Target, fimbria A protein from Enterobacterales: MKLSHVSLAALMAAATLSFGANAAAYEGNSGKVTFHGQVVDSPCNLAPGQDGMDVKVDFGQLSQSQLNNNQTTAQTFELKLQNCGLADGAGGKKTAEITFNSADQISGKNLLKTNGLATGLAIGITDITFGTPAAIAGLVDGDNTLVYTAVAQKADVATDVTPGDFSASTNFLISYK

Starting binder, a 66-residue minibinder: SMMVRIPVDLRDYSDFTDKEILQLLERIAEVAKKELERRGFRVLSQGFIKDDDRGWIFLHIERVNQ

Predicted structure:
Amino acid sequence: MKLSHVSLAALMAAATLSFGANAAAYEGNSGKVTFHGQVVDSPCNLAPGQDGMDVKVDFGQLSQSQLNNNQTTAQTFELKLQNCGLADGAGGKKTAEITFNSADQISGKNLLKTNGLATGLAIGITDITFGTPAAIAGLVDGDNTLVYTAVAQKADVATDVTPGDFSASTNFLISYK
Amino acid sequence: SMMVRIPVDLRDYSDFTDKEILQLLERIAEVAKKELERRGFRVLSQGFIKDDDRGWIFLHIERVNQ
């Protein structure tokens, strides 16, 4: 009976959905070629999959003894921006900042909580303060690769890490100026 | 799989920080994800862009029975 405004907002934004890739295409008659696409107003595209929006950082197997000796383990990861158009309309070039954030941080430590059976560890990103914009240097028109370093460490130097699988996640926003 | 791009009007949020904009877009994306799931799609990942007074939510989706 009632549709929530929040559900309708998602549906109203669906006018830009590529859902029409299946519905707007003609079903194709013998001897016809149909061209379909969508023009959108965004400065860059975020690539789908592993190298774009859904980046998985695999630390592999971490040494409990190294972590408990206050050693850290680092793993780089990449974010890929596609088809960037950085012109600002006045002969200049847009710049950008990235903000990483998560509701699942360890209070006061700038570290992501982990999920899973392992306890006592947490995840940070080098030179990133969660919730604080960081400048993105060297953006160009076209494709860009941003490189960051994830760091696994003890959540508290006084508390030992226990074994098990773990995961953590964060969202990011790219803001153009 | 398919890419959904949701534009969001941010004119009423000019005093929001980028953290607050990200949190806002996350909430909108969560509702969009629930509605897409109800309609037979699975959301694989998401991303967010802000440009001046325009926000963008990117959702990577697939049909469940594909």
């Amino acid at each position: 009976m009632k549709l929530s405004h929040v559900s309708l907002a998602a549906l109203m934004a669906a006018a830009t959905l590529s859902f029409g890739a299946n519905a707007a295409a003609y079903e194709g008659n013998s001897g016809k070629v149909t061209f379909h696409g969508q023009v959108v107003d965004s400065p860059c595209n975020l690539a789908p999959g592993q190298d774009g929006m859904d980046v998985k950082v695999d630390f592999g197997q971490l040494s409990q003894s190294q972590l408990n000796n206050n050693q850290t383990t680092a793993q780089t990861f990449e974010l890929k921006l596609q088809n960037c158009g950085l012109a600002d309309g006045a002969g200049g070039k847009k710049t950008a900042e990235i903000t990483f954030n998560s509701a699942d941080q360890i209070s006061g430590k700038n570290l992501l909580k982990t999920n899973g059976l392992a306890t006592g560890l947490a995840i940070g990103i080098t030179d990133i303060t969660f919730g604080t914009p960081a400048a993105i240097a060297g953006l160009v028109d076209g494709d860009n690769t941003l490189v960051y370093t994830a760091v696994a460490q003890k959540a508290d130097v006084a508390t030992d890490v226990t074994p098990g699988d773990f995961s953590a996640s964060t969202n990011f926003l790219i803001s153009y100026k | 799989s398919m890419m959904v791009r949701i534009p969001v009007d941010l004119r009423d949020y000019s005093d929001f920080t980028d953290k607050e904009i990200l949190q806002l877009l996350e909430r909108i994306a969560e509702v969009a994800k629930k509605e897409l799931e109800r309609r037979g799609f699975r959301v694989l990942s998401q991303g967010f862009i802000k440009d001046d007074d325009r926000g963008w939510i990117f959702l990577h989706i697939e049909r469940v029975n594909q």

The site spans the target strand from Asn171 to Tyr176 and the loops around Val40 to Asp54. The binder's second strand pairs with that strand, its helix lies over target Leu173, and its first and third strands meet the loops. All structures and binding outcomes here are computed, not measured.

## Variant 1: D51Y/F58W

Binder Asp51 forms a salt bridge with target Lys94 and contacts Pro43 and Tyr176, while binder Phe58 rests on target Asn45, Leu46 and Met53. Predicted binding is about unchanged. Tyr51 trades the bridge for packing and Trp58 also reaches target Val40, but the binder shifts and loses contact with target Ser42 and Cys44. Gains and losses may cancel.

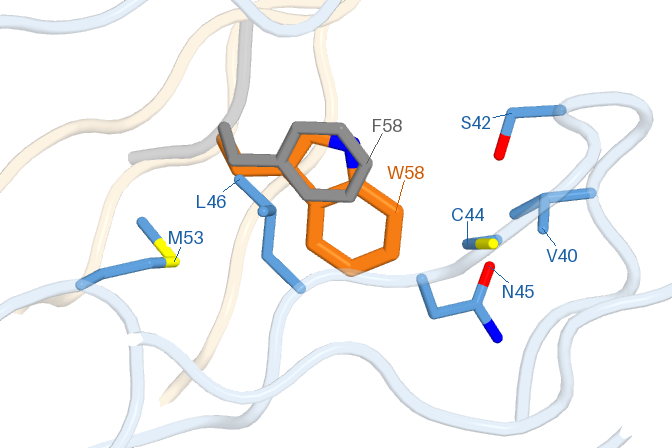
F58W near target Val40, Leu46 and Met53, with the old side chain gray, the new one orange and target residues blue. These views use one predicted model apiece and draw its polar contacts as dashes; the description keeps to bonds found in a majority of the models.

## Variant 2: D18N/E35D/D51W

Binder Asp18 hydrogen-bonds to target Ser175 beside the like-charged Glu97, Glu35 has no steady contact, and Asp51 pairs with target Lys94. The variant is predicted to bind worse. Asn18 adds a hydrogen bond to Glu97, but Trp51 cannot form the salt bridge, and packing on target Asp41, Ser42 and Cys44 disappears. These losses may outweigh the relieved repulsion.

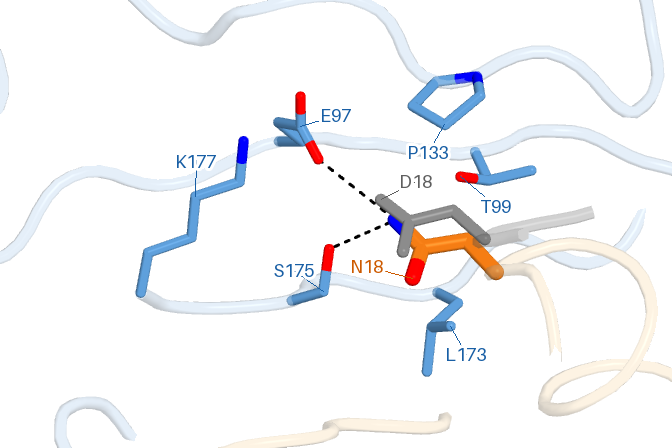
D18N near target Glu97, Leu173 and Ser175.

## Variant 3: L22F/F48L

Binder Leu22 and Phe48 both lie against target Asn171 and Leu173, and Phe48 also makes backbone hydrogen bonds with target Ile174. Predicted binding is far worse, and the binder cannot be placed reliably. Both replacements are hydrophobic, suggesting that shape matters in this patch.

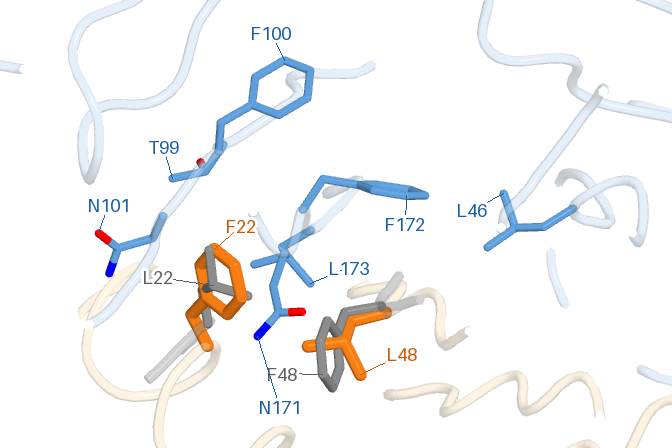
L22F/F48L near target Asn171, Phe172 and Leu173.

## Variant 4: M2L/V4T/F41Y

Binder Met2 and Val4 only graze the target's N-terminal region, where binder Phe41 contacts target Phe19. The prediction hardly moves. None of the new residues holds a steady contact, so this region probably contributes little.

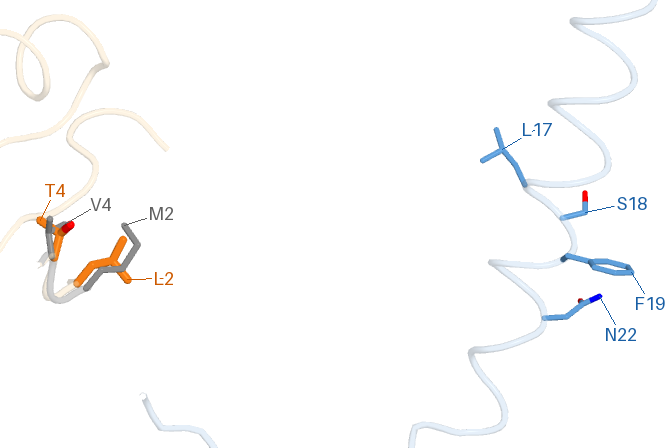
M2L/V4T near target Ser18, Phe19 and Asn22.

## Variant 5: E35K/R39F

Neither Glu35 nor Arg39, both in the binder's helix, has a lasting partner on the target. The variant is predicted to bind about as well as the baseline. The pose shifts, but both positions stay free, which likely explains their tolerance of a reversed charge and an aromatic ring.

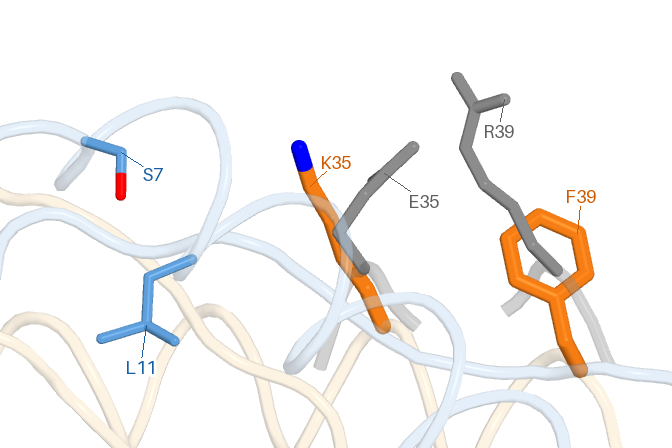
E35K/R39F near target Ser7 and Leu11.

## Variant 6: V31F/Q46W/K50V

Binder Val31 brushes target Ala10, and Gln46 hydrogen-bonds to target Asn171. Binder Lys50 lies over target Leu173 and Ser175 and pairs through its backbone with Ile174 and Tyr176. This combination is predicted to bind far worse, with no dependable model of the complex. Altering two residues of the pairing strand may disrupt it, although Phe31 could contribute.

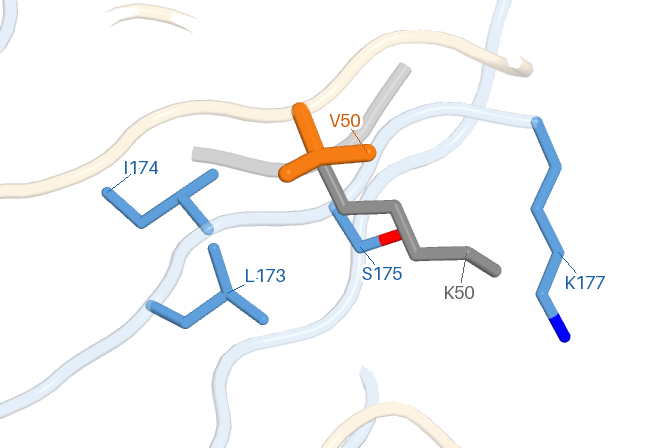
K50V near target Leu173, Ile174 and Ser175.

## Variant 7: L22F/F41K

Binder Leu22 covers target Asn171, Phe172 and Leu173, and binder Phe41 meets target Phe19. Predicted binding falls sharply, leaving the pose uncertain. Variant 3 shares L22F, and variant 4 loses the Phe19 contact harmlessly, so crowding by a ring at position 22 is the likelier cause.

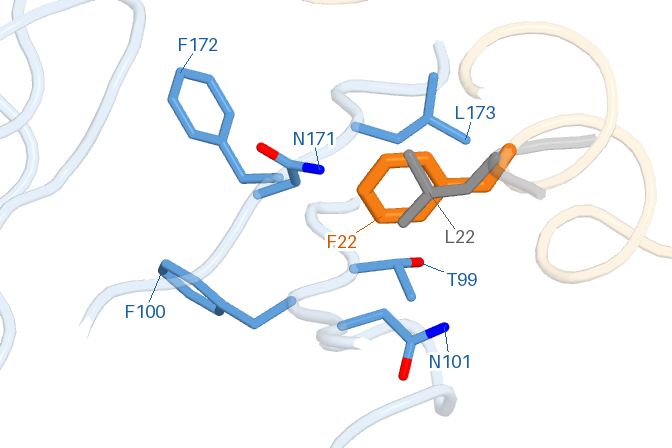
L22F near target Thr99, Asn101 and Leu173.

## Variant 8: R39L/Q46D

Binder Arg39 is free of steady contacts, whereas Gln46 hydrogen-bonds to target Asn171. The pair is predicted to bind worse. Leu39 stays free, and Asp46 only skims target Met53 and Asn171. The shorter, charged side chain loses the hydrogen bond, a plausible source of the decline.

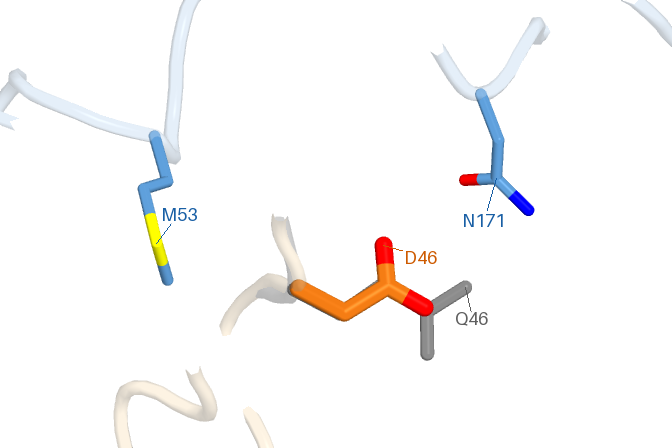
Q46D near target Met53 and Asn171.

## Variant 9: R39Q/R54N

Binder Arg39 lacks a target partner, and Arg54 forms a salt bridge with target Asp41. The variant is predicted to bind better and becomes the baseline. Neither new residue makes a steady contact. The binder shifts, bringing its Pro7 onto target Gln38 and its Trp56 onto target Pro43, while its Asp51 loses the bridge to Lys94. With two salt bridges gone, the contacts do not readily explain the gain.

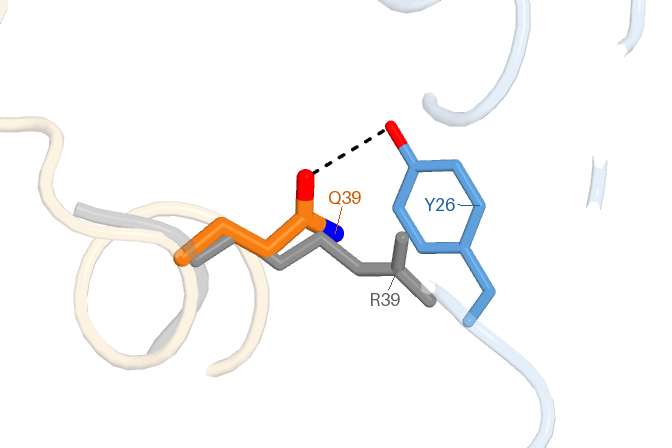
R39Q near target Tyr26, with the old binder laid onto the new pose.

## Variant 10: I6L/D52Y

Binder Ile6 has no stable contact, and Asp52 sits at the edge of target Tyr176. Binding is predicted to be worse. Tyr52 rests on target Lys177 and hydrogen-bonds to its backbone, but binder Leu22 slides from target Asn171 toward Thr99, and Trp56 leaves target Pro43. The added contact may come at the cost of a poorer overall fit.

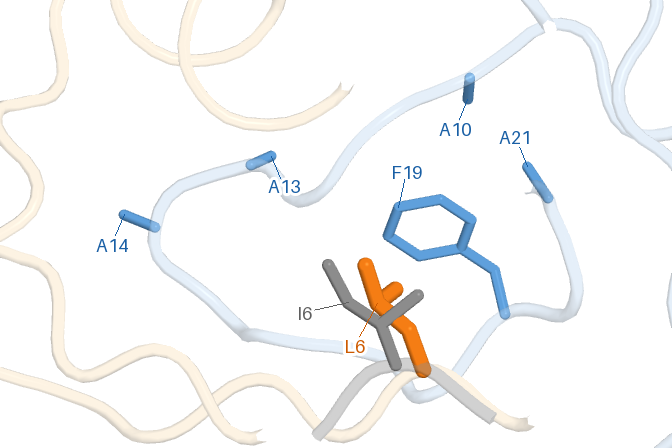
I6L near target Ala14, Phe19 and Ala21.

## Variant 11: P7I/Q23E

Binder Pro7 contacts target Gln38 and Val40, and Gln23 lightly touches target Asn101. The model predicts worse binding. Ile7 keeps only Val40, and binder Phe58 moves from target Asn45 toward Met53. Proline's rigid ring may help position the first strand, though the new charge at position 23 could also matter.

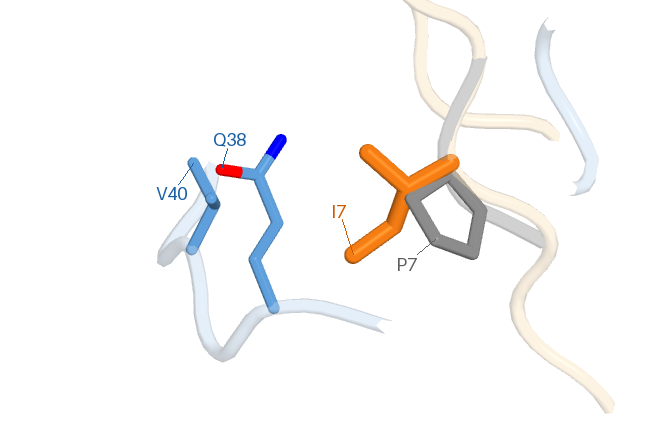
P7I near target Gln38 and Val40, with the old binder laid onto the new pose.

## Variant 12: D12E/L22M/F48W

Binder Asp12 makes no steady contact, while Leu22 and Phe48 share the target surface around Asn171 and Leu173. The variant is predicted to bind far worse, and its placement is unreliable. As in variant 3, hydrophobic replacements appear not to reproduce the fit of this pair.

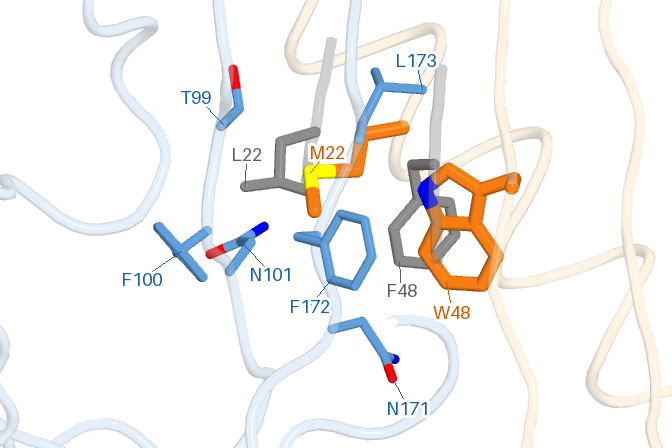
L22M/F48W near target Asn171, Phe172 and Leu173.

## Variant 13: E30A/F58N

Binder Glu30 has no regular partner, and Phe58 lies on target Asn45 and Leu46. These edits are predicted to bind worse. Asn58 contacts only target Met53, and the shifted helix loses packing on target Asn101 and Asn171 despite a new salt bridge from binder Asp18 to target Lys177. A small polar residue probably covers Leu46 poorly, unlike the tryptophan of variant 1.

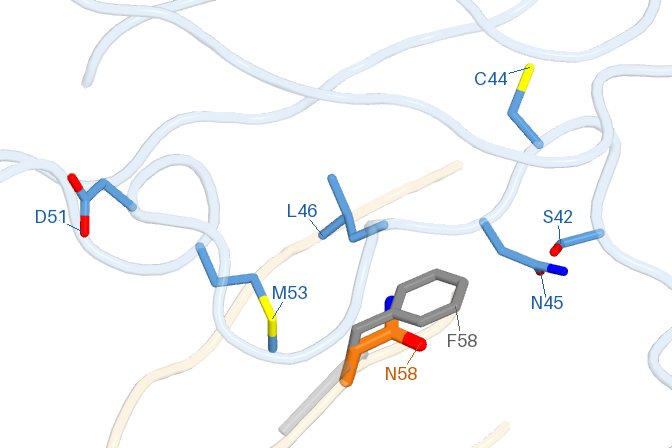
F58N near target Asn45, Leu46 and Met53.

## Variant 14: I49Q/D51E

Binder Ile49 sits against target Cys44, Leu46 and Tyr176, and Asp51 now only grazes target Pro43 and Tyr176. Predicted binding is better, and both edits join the baseline. Gln49 hydrogen-bonds to the Cys44 backbone and to Tyr176. Glu51 packs on Pro43 and Tyr176 and restores the salt bridge with target Lys94. The longer polar side chains seem to reach partners that their predecessors miss, although neither edit is tested alone.

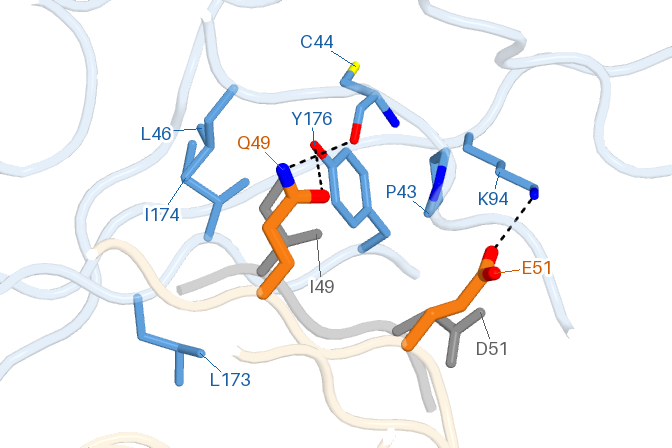
I49Q/D51E near target Cys44, Lys94 and Tyr176.

## Variant 15: R5K/K19L/S45A

In the baseline, binder Arg5 is only marginally in contact with target Asn45. Binder Lys19 lies on target Asn101 and Gly131, and Ser45 on target Met53 and Asp54. The variant is predicted to bind better and is carried forward. Lys5 forms a salt bridge with target Asp41 and hydrogen-bonds to Ser42 and Asn45, while Leu19 and Ala45 keep the existing contacts. The polar network is the most visible gain, but the two more hydrophobic replacements may also help.

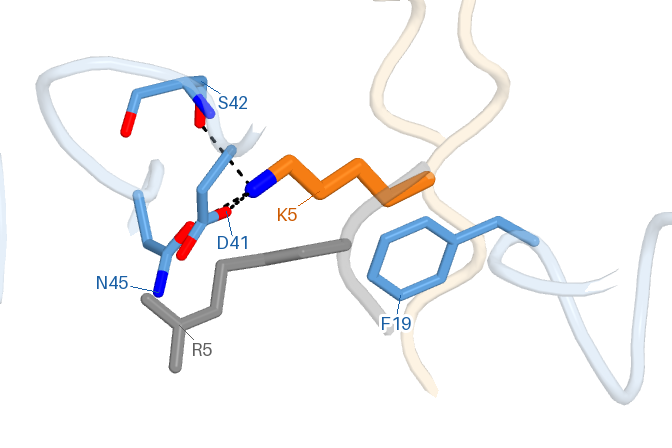
R5K near target Asp41, Ser42 and Asn45.

## Variant 16: V31F/G47F

Binder Val31 no longer has a steady contact, and Gly47 just reaches target Leu46, Met53 and Phe172. Worse binding is predicted. Phe31 stays free, while Phe47 packs on target Leu46, Asp54 and Phe172. The binder shifts, its Lys5 losing the bridge to Asp41 and its Met3 leaving Met53, so the ring may act as a wedge.

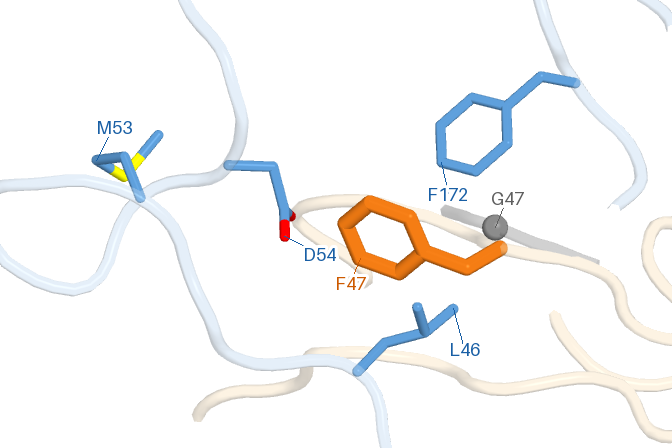
G47F near target Leu46, Asp54 and Phe172.

## Best design and target preferences

Variant 15 is the best design, carrying R5K/K19L/R39Q/S45A/I49Q/D51E/R54N. It is predicted to bind far better than the starting binder, with a confidently modelled interface.

Final sequence: SMMVKIPVDLRDYSDFTDLEILQLLERIAEVAKKELERQGFRVLAQGFQKEDDNGWIFLHIERVNQ

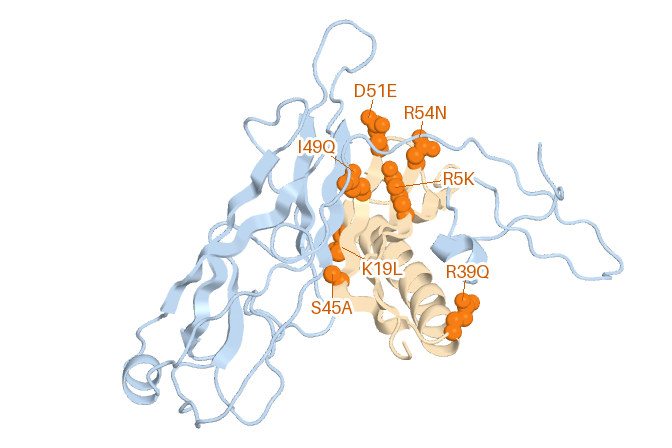
The final complex, with the target pale blue, the binder pale orange and side chains that differ from the start as orange spheres.

The predictions favor a binder whose Phe48 and Lys50 pair through their backbones with the target strand from Phe172 to Tyr176, and whose Leu22 and Phe48 cover target Leu173. They also favor aromatic binder residues at 56 and 58 against the target loop from Val40 to Leu46, and retention of Pro7.

Around this core, the preferred binder side chains are polar and long enough to reach their partners: Gln46 for target Asn171, Gln49 for Cys44 and Tyr176, Glu51 for Lys94, and Lys5 for Asp41, Ser42 and Asn45. Binder positions 2, 4, 35 and 39 appear permissive.

The predictions argue against reshaping binder Leu22 and Phe48, replacing Gln46, adding bulk at Gly47, or placing a small polar residue at 58. Because every variant combines edits, these assignments remain inferences, and a new contact is best judged alongside those it displaces.